# Nanobody design against the tunicamycin resistance protein

The target is the tunicamycin resistance protein from Eubacteriales, possibly a single domain of it.

Target sequence: MIYWINGAYGVGKSTVAEQLRAKLPKAHIFDAEEVGNAVRDNYPEECKHSIIFEGYPLWRELNCKLLKDICSKYDGDIIVPMTLVLDVSYTEIIQRLTDGGISVGYVILDGDRQTIHDRIIKRGEDEECWCMNNIQTCLDAQCGDMRAEHINTVGRTPGEIADEIIKRFESL

Starting nanobody, numbered sequentially along the chain: QVQLQESGGGLVQAGGSLRLSCAASGSISSIFQMTWYRQAPGKQREWVATMASGGRTKYASSVEGRFTLSRDNAKNTVYLQMNSLKPEDTAVYYCNLLDTRGSYWGQGTQVTVSS

A model of the two together, with the target as the first chain:
């Protein structure tokens, strides 16, 4: 199955993904940001219209196509640590995968604004990531998303969070 | 639904200036980015400039240094200040708003630059 780990940038998605990989037999981490880099870095400058990867229709399409192809050839679980904030991304990626018969555990990691801010600062300079400048906007957009399983990260280890994710999706 | 209203287009001589506005109204959620495009007759629509909700901006090379984005969050409005206008800037200018629920387009505003 696919575990899609959503949440604000800096909430700990990558750390939770590594814990999931360690706990799940034959799990693989899919890097949707590398798909984004491939799309954006190959565009001529006049075609680089979006600051966020979700603003590129081709990014949404390629992630869906790549994940479908991997799931057709690979019998292990796929872990996708990637922030999504747009309904069109859910529709064109998550919904399209499930409509194609692929099981998707769609998770939002809930954090607090101050913890996320402090983690982003501790990593060094700001990336040109809109999430850094809009932590609260991202949290607000995601906290009301009824399509996801929400997991609180405050006061928990990445291992505890990964165990809860596995437990919530045992029946899929 | 979000509605976008573009304004500020018109006729101007080469070397002149215009300021376009894109005002968002209606049921607004979080606005993640606003983008200006333009389309001249018989040509493909081209990207002009983008502003993210945090204020970060990007410009097409053909307009960089001449065009400047700004915003008024209280009015949900993004402005495109166009200076040193050239005849090749003549086009219909469209704004696009990207929010949580999707992408929204304005009706366009005509900019005509006479030589």
């Amino acid at each position: 199955m696919i575990y899609w780990i959503n949440g604000a940038y800096g909430v700990g998605k990558s750390t939770v993904a590594e814990q999931l990989r360690a706990k799940l037999p034959k799990a693989h981490i899919f890097d949707a940001e590398e798909v984004g880099n491939a799309v954006r870095d190959n565009y001529p400058e006049e075609c680089k219209h979006s600051i966020i990867f979700e603003g590129y229709p081709l990014w949404r399409e390629l992630n869906c196509k790549l994940l479908k192809d991997i799931c057709s050839k690979y019998d292990g679980d796929i872990i996708v640590p990637m922030t999504l904030v747009l309904d069109v991304s859910y529709t064109e990626i998550i919904q399209r995968l499930t409509d194609g018969g692929i099981s998707v555990g769609y998770v939002i990691l809930d954090g607090d604004r101050q913890t996320i801010h402090d983690r982003i600062i501790k990593r060094g300079e700001d990336e040109e990531c809109w999430c850094m400048n809009n932590i609260q906007t991202c949290l607000d957009a995601q906290c009301g998303d009824m399509r996801a399983e929400h997991i609180n990260t405050v006061g928990r280890t990445p291992g505890e969070i990964a165990d809860e994710i596995i437990k919530r999706f045992e029946s899929l | 639904q979000v509605q976008l209203q573009e304004s500020g287009g018109g006729l101007v001589q080469a070397g002149g200036s215009l300021r376009l506005s894109c005002a968002a109204s209606g049921s607004i959620s979080s606005i993640f980015q606003m983008t200006w495009y333009r389309q001249a007759p018989g040509k493909q629509r081209e990207w002009v400039a983008t502003m993210a909700s945090g204020g970060r901006t990007k410009y097409a090379s053909s307009v960089e240094g001449r065009f400047t984005l700004s915003r008024d969050n209280a009015k949900n409005t993004v402005y495109l200040q166009m200076n040193s206008l050239k005849p090749e800037d003549t086009a219909v200018y469209y704004c696009n708003l990207l929010d949580t629920r999707g992408s929204y387009w304005g009706q366009g505003t005509q900019v005509t630059v006479s030589s």

All structures and binding outcomes here are computed predictions, and none has been measured in the laboratory.

## 1. Positions 35 and 53

The first variant changes the nanobody from T to L at position 35 in CDR1 and S to Y at position 53 in CDR2, and comes out behind in the prediction. Originally, T35 only grazes target H49, while S53 hydrogen-bonds to target N134. The variant cannot be placed reliably. Losing that small polar partner may matter, but either replacement could be responsible. The starting design remains the parent sequence.

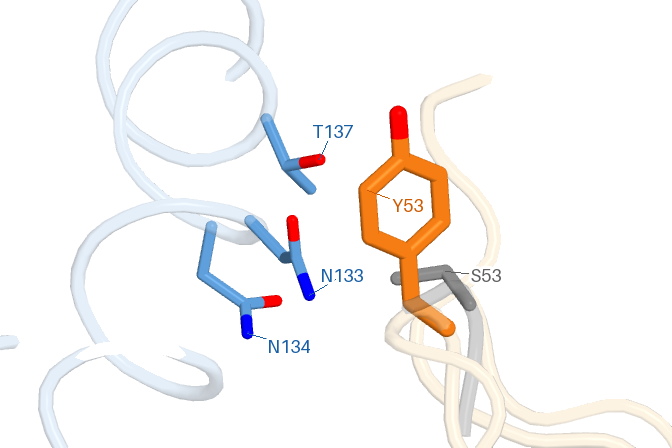
S to Y at position 53, with the old side chain gray, the new one orange, and target N133, N134 and T137 blue. These views use one predicted model apiece and draw its polar contacts as dashes; the text goes by what most predictions agree on, which may be fewer bonds.

## 2. Positions 56 and 58

With R to Y at position 56 and K to D at position 58, both in CDR2, the prediction is about level, so the parent sequence stays. R56 rests against target I51, E128 and C129, and K58 against target K48 and I51, each also making a backbone hydrogen bond. Their replacements make only glancing contact. New contacts elsewhere, including binder Q33 and Y37 with target H49, may compensate.

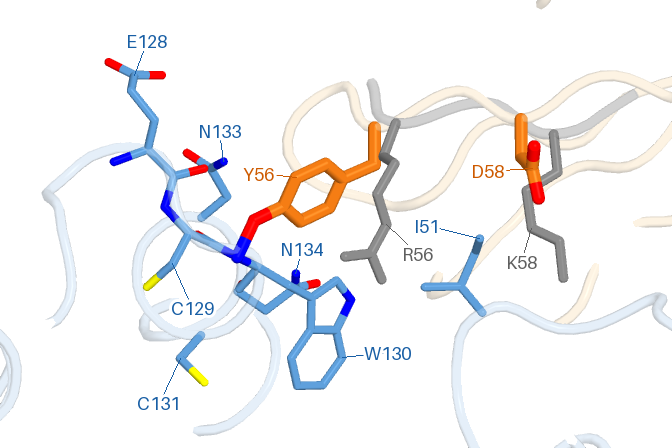
R to Y at position 56 and K to D at position 58, with target I51, E128, C129 and N133.

## 3. Positions 30, 50 and 100

This variant combines S to E at position 30, T to S at position 50 and T to A at position 100. It is far inferior by the score and is dropped. In the parent sequence, S30 brushes target T137, T50 bonds to the target H49 backbone and leans on I51, and T100 in CDR3 pairs backbones with target D87. Trimming both threonines could loosen these anchors, but no dependable pose emerges to confirm it.

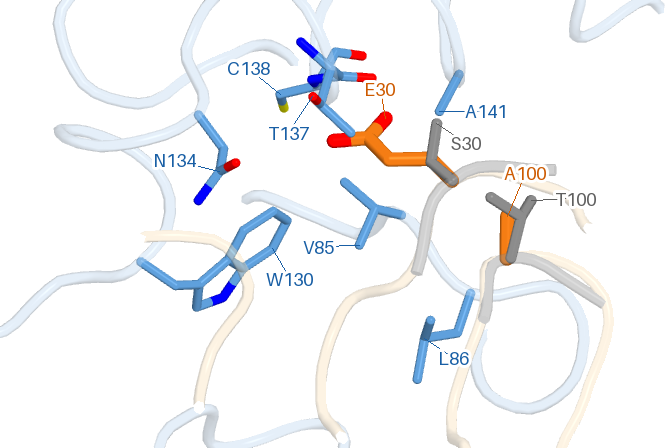
T to A at position 100 and S to E at position 30, overlaid on the parent pose near target L86, T137 and A141.

## 4. Positions 53, 54 and 101

Replacing S to G at position 53, G to S at position 54 and R to E at position 101 leaves the variant far behind in the prediction. Its placement is uncertain, and it is discarded. Glycine removes the hydroxyl that bonds to target N134, and binder position 54 may need glycine's backbone freedom. Binder R101 lies near target D87, where an acid could be repelled.

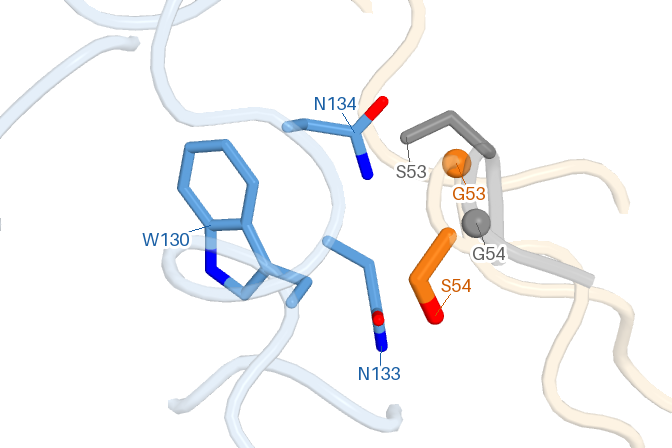
G to S at position 54 and S to G at position 53, overlaid on the parent pose beside target W130, N133 and N134.

## 5. Positions 33, 56 and 100

The replacements Q to E at position 33, R to Y at position 56 and T to S at position 100 come out ahead in the prediction, giving a new parent sequence. E33 in CDR1 keeps glutamine's bonds to target S50 and the I51 backbone, packs against I51 and adds a bond to the I52 backbone. A carboxylate is well suited to accepting hydrogen bonds from such a loop, which may explain the gain.

Y56 retains only arginine's contact with target I51, and S100 preserves the pairing with target D87. Binder S30 and S53 also settle against target A141 and T137, respectively.

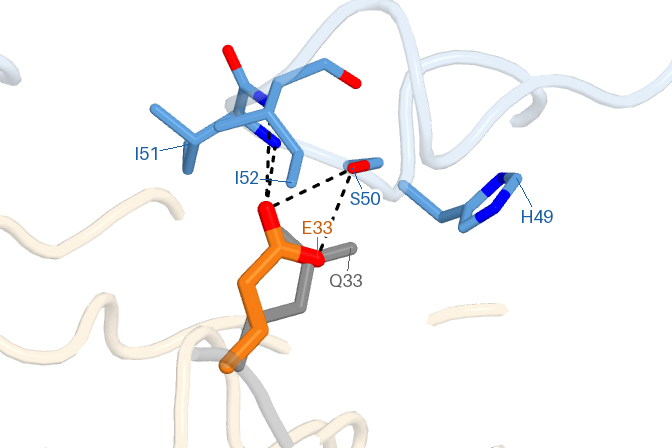
Q to E at position 33, with target H49, S50, I51 and I52.

## 6. Positions 32, 33 and 53

Next come F to G at position 32, E to W at position 33 and S to T at position 53. By the score this variant is far inferior, and it is rejected without a credible pose. Glycine gives up the ring that covers target V85, L86, T137 and A141, and tryptophan cannot accept hydrogen bonds as glutamate does. Either loss could be costly, and the effect of T53 cannot be separated.

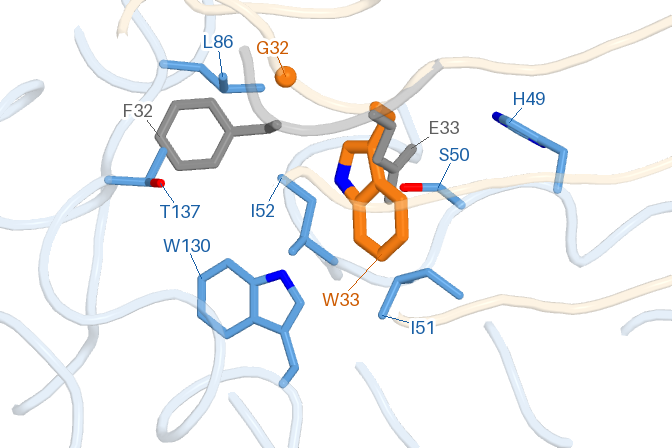
E to W at position 33 and F to G at position 32, overlaid on the parent pose near target S50, I51, I52 and L86.

## 7. Positions 32 and 33

F to Y at position 32, paired with E to Q at position 33, comes out far behind in the prediction and is not kept. Y32 still meets target V85, L86 and T137 but loses A141, perhaps because a hydroxyl suits this largely nonpolar patch poorly. Q33 gives up the bond to the target I52 backbone. Binder K58 also loses a salt bridge to target E45, so these conservative replacements have effects beyond their own positions.

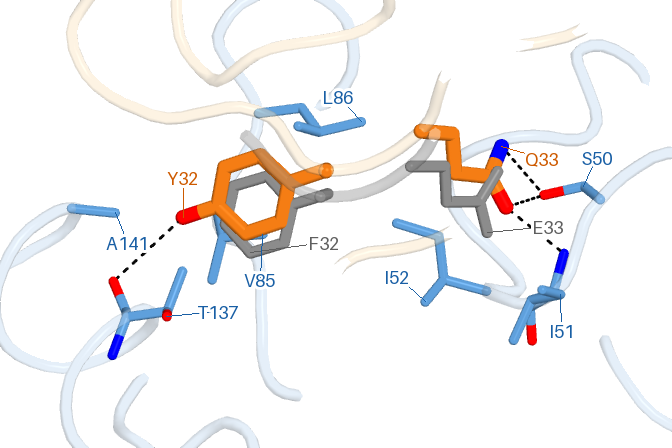
F to Y at position 32 and E to Q at position 33, with target S50, I51, I52, V85 and L86.

## 8. Positions 30 and 98

A variant with S to G at position 30 and L to F at position 98 is much inferior by the score and is set aside. Binder S30 packs against target A141 and bonds to its backbone, while L98 in CDR3 rests on target L86. Glycine has no side chain to offer, and a rigid ring may fit poorly beside L86. With no trustworthy pose, both explanations are tentative.

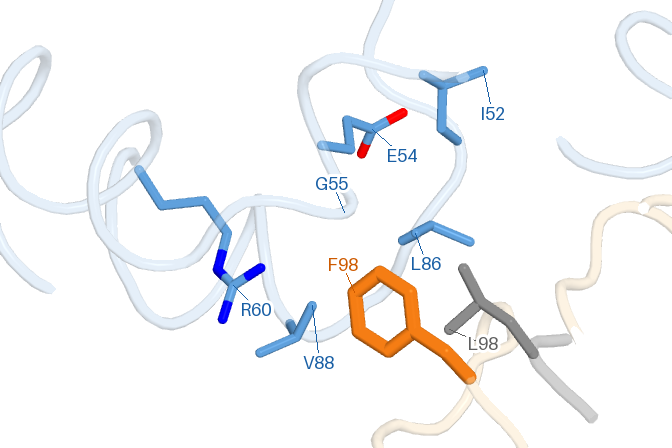
L to F at position 98, with target I52, G55 and L86.

## 9. Positions 30, 54 and 98

Here the replacements are S to P at position 30, G to A at position 54 and L to F at position 98. The variant falls far behind in the prediction, and the parent sequence stands. Again the complex is poorly defined. The recurrence of F98 casts suspicion on it, although proline also removes the hydroxyl near target A141, and alanine could constrain CDR2 beside target N133 and N134.

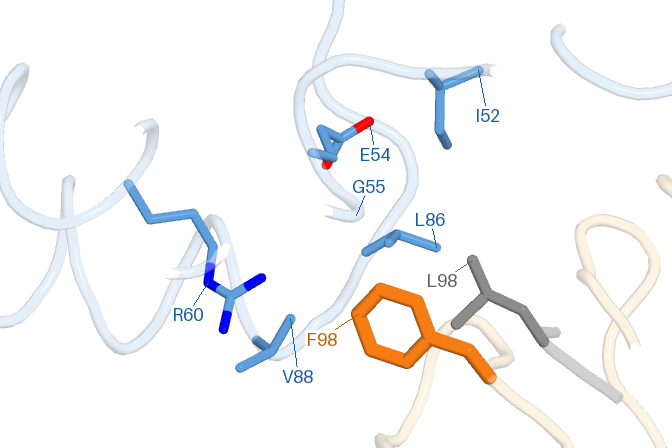
L to F at position 98, among target I52, E54, G55 and L86.

## 10. Positions 31, 32 and 100

Combining I to R at position 31, F to L at position 32 and S to P at position 100 gives about the same score, and the parent sequence is retained. I31 only skims target T137, and R31 finds no lasting partner. L32 keeps just T137 from the patch phenylalanine covers. P100 maintains the backbone bond to target D87 and adds packing on A141, possibly offsetting the loss.

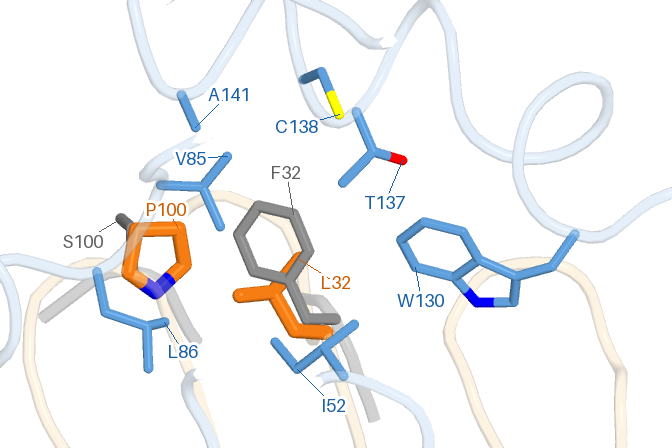
F to L at position 32 and S to P at position 100, with target V85, L86, T137 and A141.

## 11. Positions 53 and 99

With S to T at position 53 and D to V at position 99, the variant is inferior by the score and goes no further. T53 touches target N134 but loses serine's hydrogen bond to it and the packing on T137. Binder position 99 remains at the edge of target L86. The visible loss is therefore at 53, though V99 might affect the shape of CDR3.

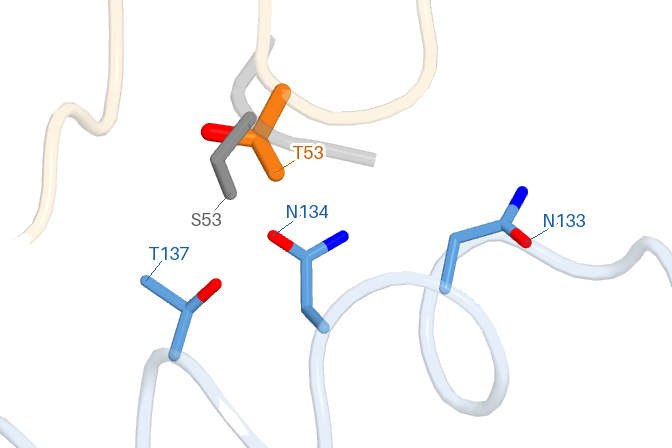
S to T at position 53, with target N133, N134 and T137.

## 12. Positions 33, 54 and 100

This variant carries E to Q at position 33, G to S at position 54 and S to T at position 100. It comes out far behind in the prediction and is dropped. S54 gains packing on target N133 and T100 on target A141, but Q33 again lacks the bond to the target I52 backbone. Binder S30 and S53 also lose their packing on A141 and T137. A second large setback with Q33 suggests that the acid matters.

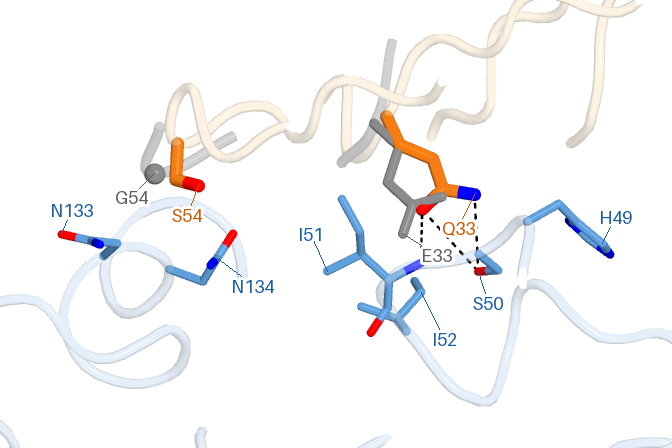
E to Q at position 33 and G to S at position 54, with target S50, I51, I52 and N133.

## 13. Positions 30 and 98

S to I at position 30 and L to M at position 98 together prove superior by the score, and both enter the parent sequence. I30 trades serine's hydrogen bond for packing against target D140 and A141. M98 keeps target L86 and extends to I52 and G55. A flexible, unbranched chain may reach where a phenyl ring cannot, though the credit could belong to either replacement.

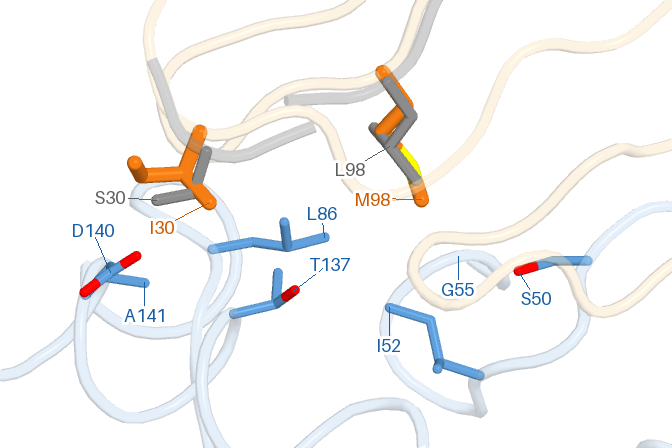
S to I at position 30 and L to M at position 98, with target I52, G55, L86, D140 and A141.

## 14. Positions 50 and 100

The prediction puts T to Q at position 50 with S to H at position 100 far behind, leaving the parent sequence unchanged. Binder T50 and S100 both hydrogen-bond to the target's backbone, at H49 and D87 respectively. Larger side chains might obstruct such close approaches, but the variant has no reliable pose to show this.

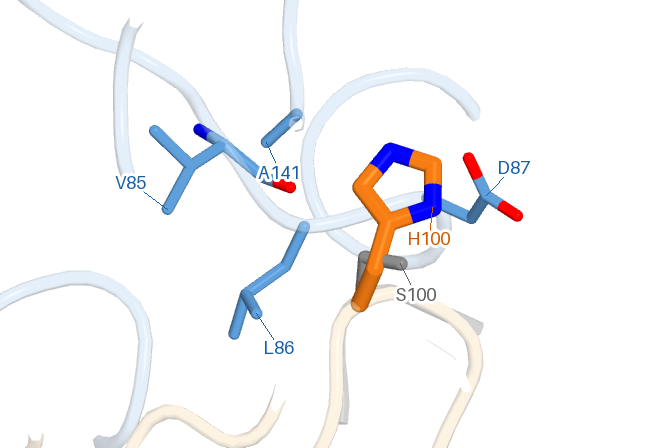
S to H at position 100, with target V85, L86, D87 and A141.

## 15. Positions 54, 58 and 98

The replacements G to F at position 54, K to L at position 58 and M to W at position 98 are far inferior by the score, and none is kept. The binding mode becomes uncertain. Tryptophan may be too bulky for methionine's place among target I52, G55 and L86. Leucine cannot reproduce lysine's bond to the target K48 backbone, and phenylalanine at 54 may crowd target N133 and N134.

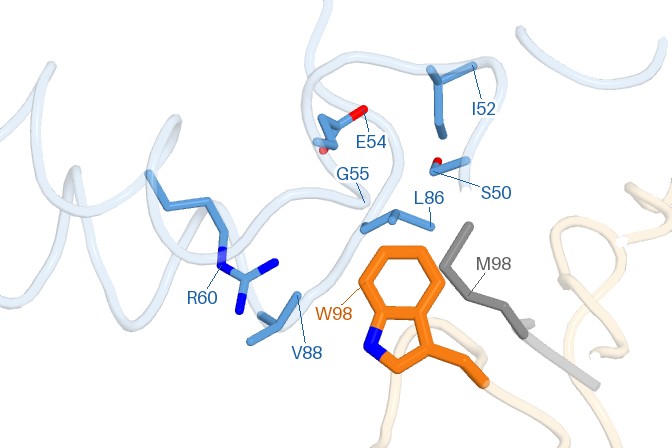
M to W at position 98, with target I52, G55, R60 and L86.

## 16. Positions 32 and 100

With F to I at position 32 and S to T at position 100, the variant comes out ahead in the prediction and becomes the parent sequence. I32 keeps target V85 and L86, and exchanges T137 and A141 for I52. The restored T100 covers A141 while still pairing with target D87, so the two side chains appear to share the nonpolar surface. Binder S53 shifts its hydrogen bond from target N134 to T137.

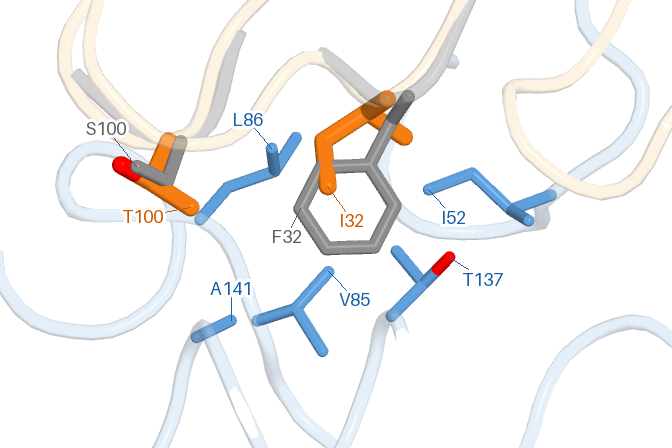
F to I at position 32 and S to T at position 100, with target I52, V85, L86 and A141.

## 17. Positions 53, 58 and 103

This variant introduces S to R at position 53, K to Q at position 58 and S to D at position 103. It is superior by the score and is carried forward. Where serine bonds to target T137, R53 lies along that residue and reaches D140 to form a salt bridge. Q58 turns a marginal contact with target K48 into a hydrogen bond and packs on I51, perhaps helped by removing a like charge. Binder position 103 has no persistent contact before or after.

The gain comes even though binder E33 loses its bond to the target I52 backbone, and binder E46 approaches the similarly charged target E46.

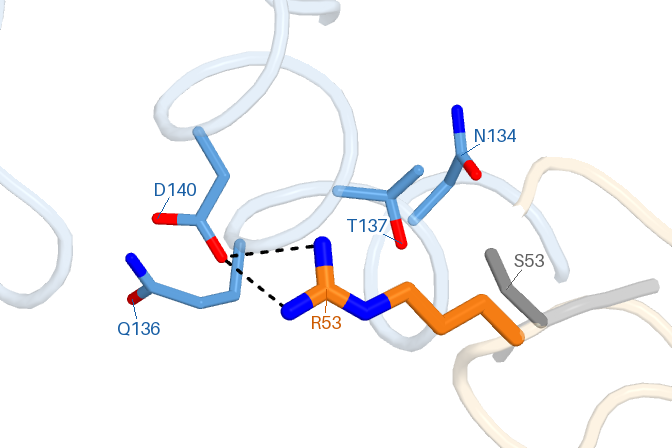
S to R at position 53, with target N134, Q136, T137 and D140.

## What the predictions favor

Variant 17 is the best overall, far ahead of the starting design in the prediction and with a confidently modelled interface.

Final sequence: QVQLQESGGGLVQAGGSLRLSCAASGSISIIIEMTWYRQAPGKQREWVATMARGGYTQYASSVEGRFTLSRDNAKNTVYLQMNSLKPEDTAVYYCNLMDTRGDYWGQGTQVTVSS

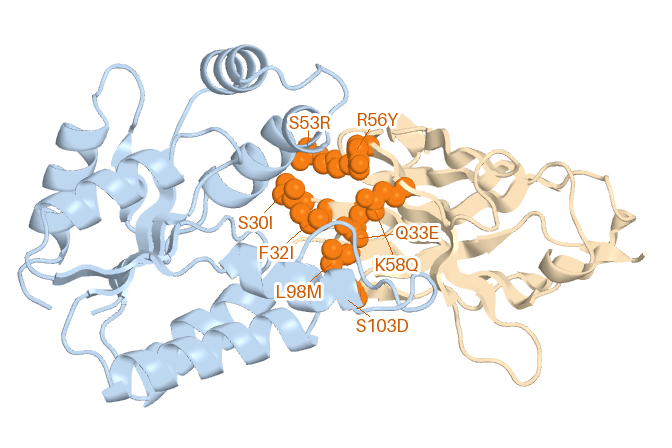
The final complex, with the target pale blue, the binder pale orange and side chains that differ from the start as orange spheres.

Every variant combines replacements, so preferences at single positions are inferences. Along the target loop from E45 to I52, the predictions favor hydrogen-bonding partners: binder E33 for S50 and the I51 backbone, and Q58 for K48. Binder T50 and Y56 pack around target I51, with Y56 also reaching W130 and N133. Framework residues Y37, W47 and S61 hold the earlier part of the loop.

Target V85 and L86 favor aliphatic side chains, supplied by binder I32 and M98. Binder T100 pairs backbones with target D87 and shares A141 with I30. On that same target helix, D140 favors a long, positive partner such as binder R53.

The predictions argue against aromatic residues at binder position 98, glycine or tyrosine at 32, a return to glutamine at 33, and replacing T50 or G54, although each is tested only alongside other changes.